Student: The target is PduH protein from Streptococcus: MELAYTRKPTIRLIATDNAPADKVAQIGYGIEEEGIPFSLVSPDELSDPVSLAHVAATQSQLLVGIACDGRDAVLHYRNLPLEKFIYRIKDYSAIPDHVLRLFGSNAARLVKGVPFKKSDLLETSF

The starting minibinder is: NKRELKRLKRKAKRLRRKIQRYEKEGKSRKVIIKAILEFFKALQELSEKFGADVLDDFIKYFFFQ

Backbone model:
Amino acid sequence: MELAYTRKPTIRLIATDNAPADKVAQIGYGIEEEGIPFSLVSPDELSDPVSLAHVAATQSQLLVGIACDGRDAVLHYRNLPLEKFIYRIKDYSAIPDHVLRLFGSNAARLVKGVPFKKSDLLETSF
Amino acid sequence: NKRELKRLKRKAKRLRRKIQRYEKEGKSRKVIIKAILEFFKALQELSEKFGADVLDDFIKYFFFQ
């Protein structure tokens, strides 16, 4: 039983019920390629995707959160103001899989302290 | 105070280099995650003591290169 009782530090990924599971999986593969663990959960309460990503970051012992709803994927960090998301992909279900893996890789890179991989398809508040 | 900010910035830079070195050396996942958590503690301390503006500049410096 892999296990609500373990305090394993993970990136927290919150996915809503209408998030496309195959695209969420691609983000997860990007995180795994960098060797960083993540946990995938449903939201306690629905909110806009930027707020939800910040919630995920507050739940993460690695301080990094991702939210995926039916339209947007957002990467956030616990210690940033709510509006200062790191990256967002609008309408991510239409985005090539390698960009989704790059987005997931950047969540892991945030954890590792290494520079992000760049893509014009990733919006940033920075 | 300026001395504490300078100390924390140097600590964060040192911890980042340690993480990069450990990855190049093929250290175990557990050893690398421990170093990562030390780096995050340094960043959290910067945010708590000197505010989000300093953290924002650090995020730009370390990640958006």

Tutor: Every structure and every change in binding we discuss is a prediction, not a measurement.

Student: What's the likely effect of L43Y/I59A?

Tutor: Likely a loss in binding, so the starting design remains the incumbent. Binder L43, in helix 2, only grazes target Y77, while I59, in helix 3, rests against target F126. The candidate has no reliable pose. Tyrosine may crowd the interface, or alanine may leave a gap, but the two can't be separated.

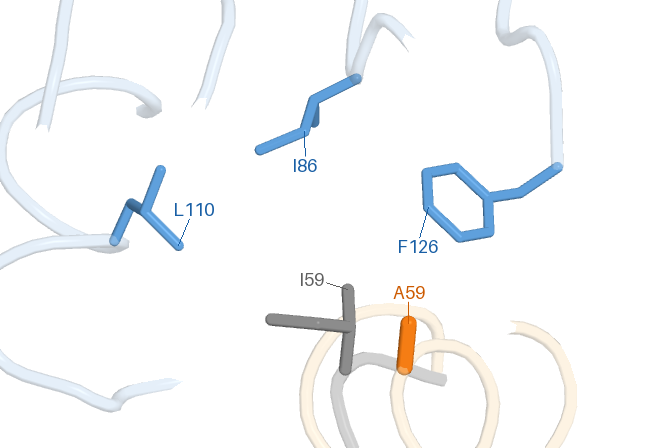
I59A near target I86, L110 and F126, with the old side chain gray, the new one orange and the target's residues blue. Only one of the repeated predictions is pictured each time, with dashes for its possible hydrogen bonds; the text follows the consensus of the predictions, so the two can differ.

Student: Would you expect E23R/S47A to loosen the binder's hold?

Tutor: No, the predicted hold is about the same, and the incumbent stays. In helix 1, E23 forms a salt bridge with target K112, whereas arginine puts two positive charges close together. Position 47, in helix 2, just brushes target N79 either way. The salt bridge appears dispensable.

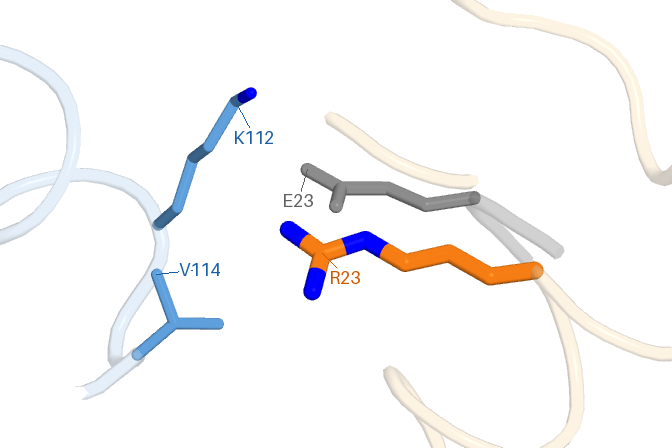
E23R beside target K112 and V114.

Student: Is there any binding benefit from I36M/F63Y?

Tutor: Yes, a predicted benefit, and this becomes the incumbent. In helix 2, methionine keeps isoleucine's contact with target V111 and also reaches K112. In helix 3, tyrosine keeps the ring's packing against target L110, G113, V114 and F116, plus a backbone hydrogen bond with F116. It also adds a hydrogen bond to L110's backbone. Either mutation could be responsible.

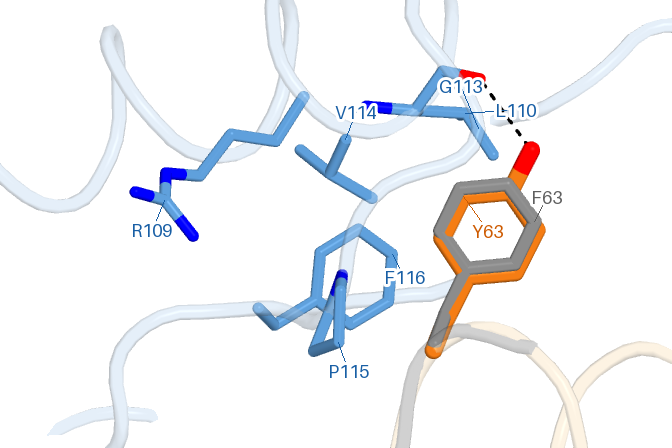
F63Y among target L110, G113, V114 and F116.

Student: Does the Y63R variant still hold onto the target as well as before?

Tutor: No, it's predicted to hold far less well, with no dependable pose, so Y63 stays. Arginine replaces a flat ring with a flexible, charged chain, which probably suits the largely nonpolar patch around target L110, V114 and F116 poorly.

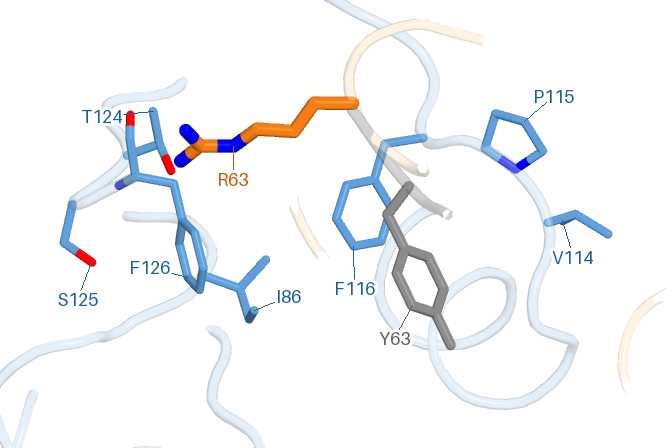
Y63R laid onto the earlier design's pose, near target V114, P115 and F116.

Student: Assuming the E23Q variant were built, would it beat the incumbent?

Tutor: Probably not; they'd be about even, so E23 stays. Glutamine lies against target K112 just as glutamate does, suggesting that a negative charge adds little here.

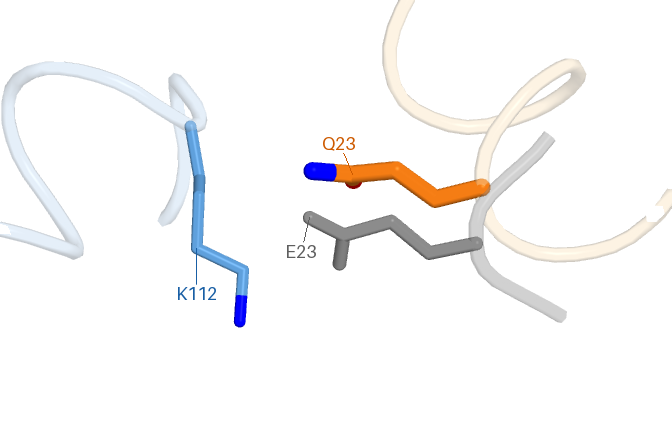
E23Q beside target K112.

Student: What's the likely effect of I59Q/F64L?

Tutor: Likely a large loss, with no trustworthy pose, and neither mutation is kept. Binder F64, in the tail after helix 3, nestles against target Y87, F116, T124 and F126. Leucine removes its ring, while glutamine makes the neighboring contact with F126 polar. Either could spoil this aromatic cluster.

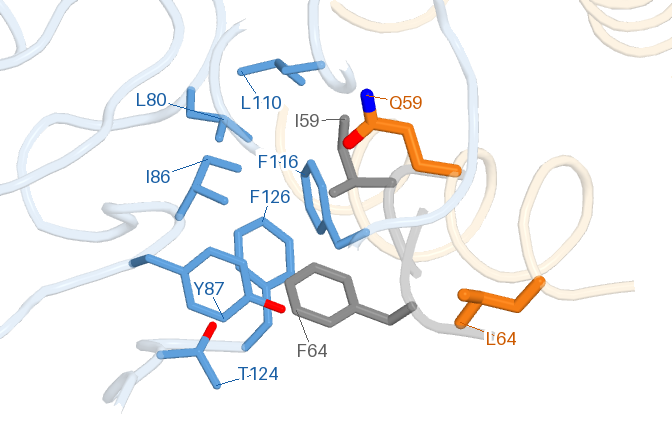
I59Q/F64L laid onto the earlier design's pose, near target Y87, F116, T124 and F126.

Student: Would you expect M36I to loosen the hold?

Tutor: No, it's predicted to tighten it, giving a new incumbent. Isoleucine touches target V111 but gives up K112, while binder R16 regains its packing against target G113. The compact, branched side chain may simply fit better. Only F63Y now differs from the start, so the earlier gain points to the tyrosine.

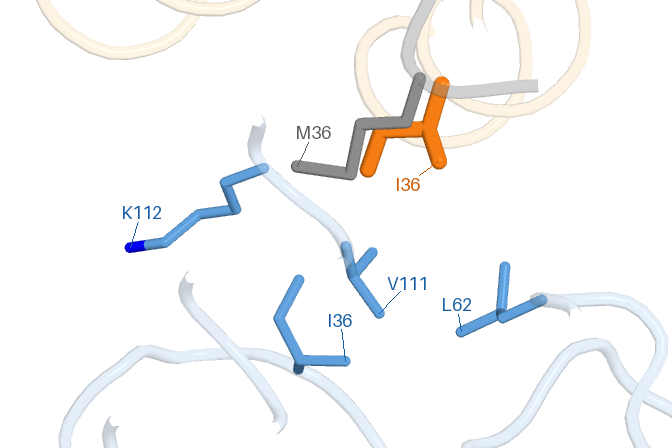
M36I near target L62, V111 and K112.

Student: Any binding benefit from L43M?

Tutor: None. It's a predicted liability, so L43 stays. Both side chains make only glancing contact with target Y77, and the contacts don't explain the loss.

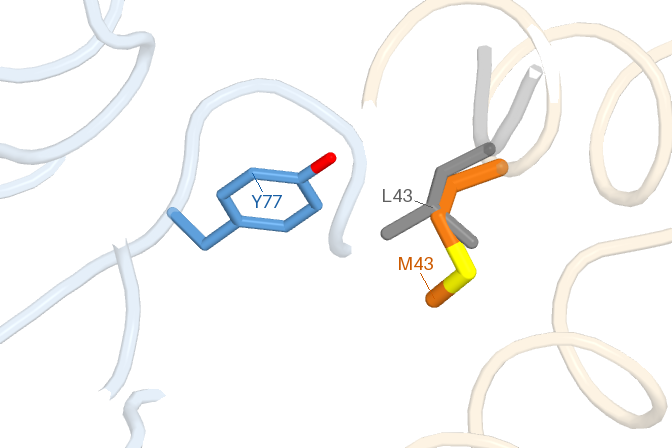
L43M beside target Y77.

Student: Does the Y63A variant hold on as well as before?

Tutor: No, it's expected to hold less well, and is set aside. Alanine keeps the backbone hydrogen bond and some packing with target F116, but loses L110, G113 and V114. Binder F62 picks up contacts with target L110 and G113, perhaps cushioning the loss. Removing the ring costs less than replacing it with arginine.

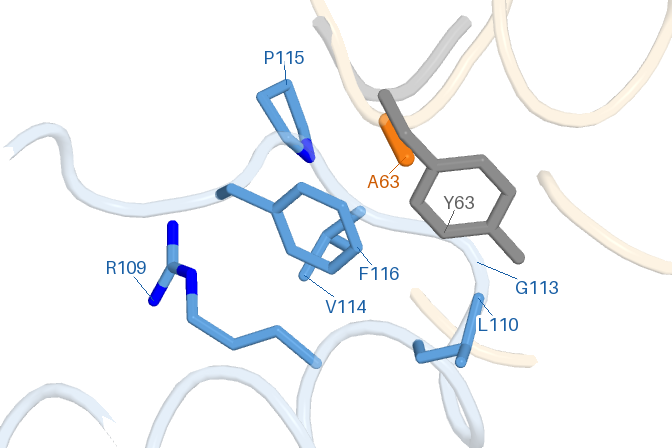
Y63A among target L110, G113, V114 and F116.

Student: Assuming the F64V variant were built, would it beat the incumbent?

Tutor: Probably not; it would fall far short, and it has no convincing pose. Valine is presumably too small to span target Y87, F116, T124 and F126 as phenylalanine does. This time the mutation stands alone, so the loss belongs to position 64, and F64 stays.

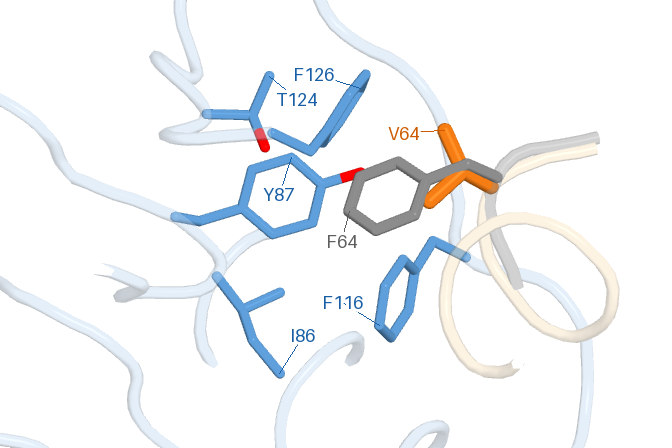
F64V among target Y87, F116, T124 and F126.

Student: What's the likely effect of D56E?

Tutor: Likely a large gain, and it's carried forward. In helix 3, aspartate forms a salt bridge with target K84 and touches F126. Glutamate loses the bridge but, being one carbon longer, lies against P81, K84 and F126. Binder I59 also gains contact with target Y77. Better packing seems to be the reason.

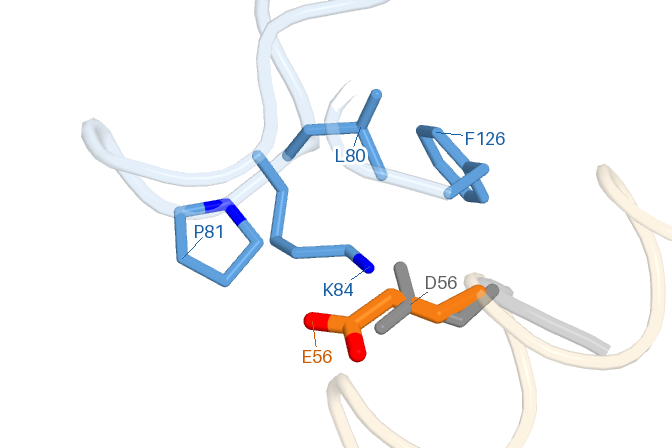
D56E near target P81, K84 and F126.

Student: Would you expect I59L to loosen the hold?

Tutor: Yes, it loosens in the prediction, so I59 stays. Both isomers touch target Y77, L80 and F126, but with leucine, binder E56 loses contact with target P81. The different branching may disturb how helix 3 sits.

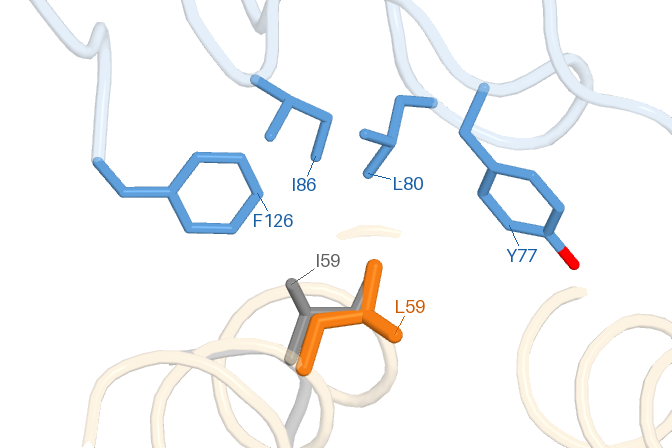
I59L among target Y77, L80, I86 and F126.

Student: Any binding benefit from E23I/F40H?

Tutor: Yes, a predicted benefit, and the incumbent takes both. I23 rests against target K112 without a salt bridge. In helix 2, F40 packs against target L62, L63, Y77 and V111. Histidine keeps all but L62 and adds hydrogen bonds to Y77 and V111's backbone. Binder Q20 and S47 also gain hydrogen bonds, to the target's K112 backbone and N79 respectively. A polar ring plausibly suits this site, but neither mutation can claim the gain alone.

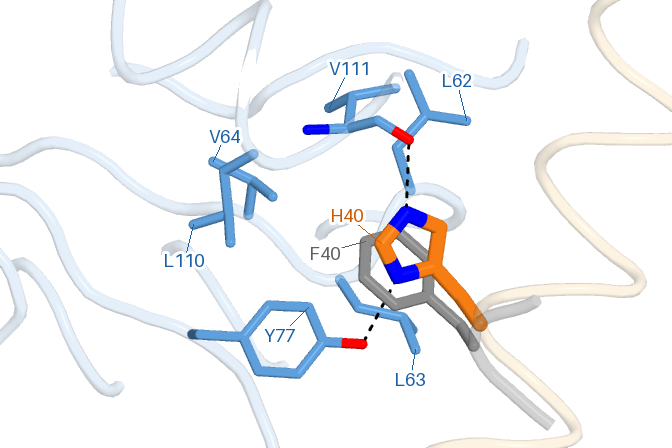
F40H among target L62, L63, Y77 and V111.

Student: Does the Y63F variant hold on as well as before?

Tutor: Yes, about as well in the prediction, and Y63 stays. The ring's packing and the backbone bond with target F116 survive. The hydroxyl's bond to target L110's backbone disappears, but binder H40 now bonds to that backbone. This may be why tyrosine's earlier advantage doesn't show here.

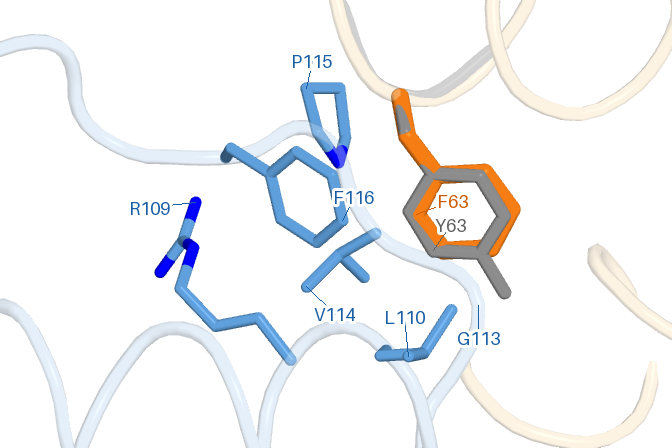
Y63F among target L110, G113, V114 and F116.

Student: Assuming the F39Y variant were built, would it beat the incumbent?

Tutor: Probably not; they'd be roughly level, so F39 stays. Either ring, in helix 2, lies against target G113, and the added hydroxyl finds no hydrogen bond on the target.

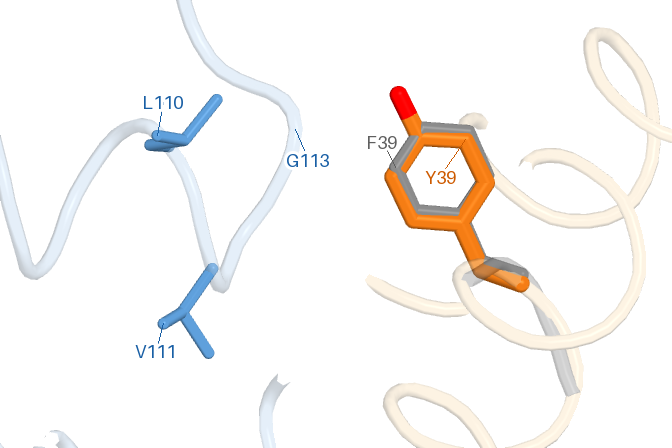
F39Y near target L110, V111 and G113.

Student: What's the likely effect of E56Q?

Tutor: Likely no real change, and E56 stays. Glutamine has the same reach and touches the same target residues, P81, K84 and F126. That supports length, rather than charge, as glutamate's advantage over aspartate.

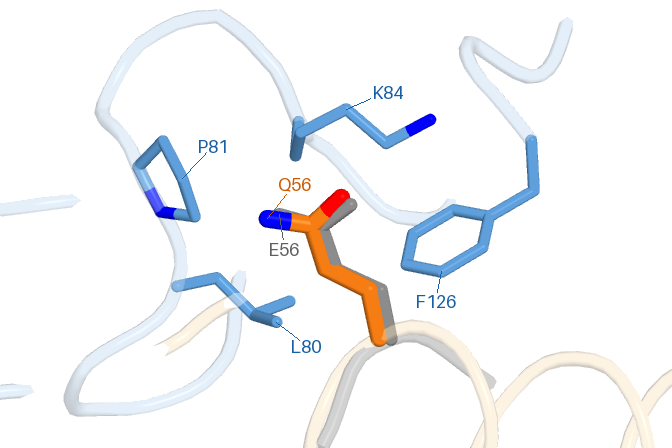
E56Q near target P81, K84 and F126.

Student: Which design comes out best overall?

Tutor: The one carrying E23I/F40H/D56E/F63Y, which has a confidently modelled interface and is predicted to bind far better than the start: NKRELKRLKRKAKRLRRKIQRYIKEGKSRKVIIKAILEFHKALQELSEKFGADVLEDFIKYFYFQ

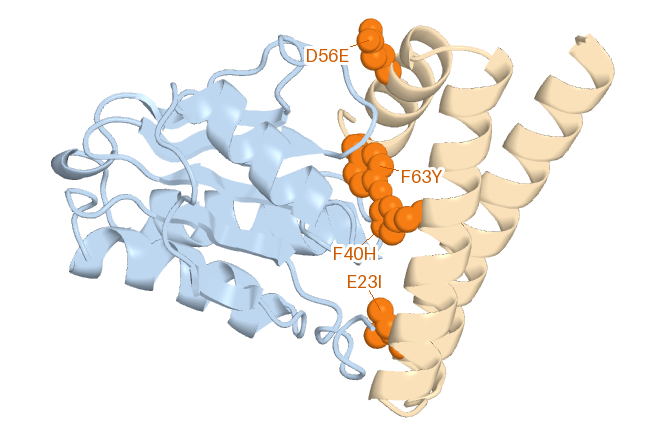
The final complex, with the target pale blue, the binder pale orange and side chains that differ from the start as orange spheres.

Student: What does this target want from a binder?

Tutor: The predictions favor close packing from helix 3 and its tail. The binder does best with phenylalanine at 64 against target Y87, F116, T124 and F126, and an aromatic ring at 63 against L110 through F116. They also favor isoleucine at 59, and glutamate or glutamine at 56, long enough to reach target P81.

In helix 2, they favor isoleucine at 36 and leucine at 43 over methionine, and accept either phenylalanine or tyrosine at 39. Histidine at 40, hydrogen bonding to target Y77 and V111, is favored in combination with isoleucine at 23.

They argue against valine at 64, arginine or alanine at 63, leucine at 59 and the shorter aspartate at 56. Salt bridges to target K84 and K112 appear to matter less than shape and fit.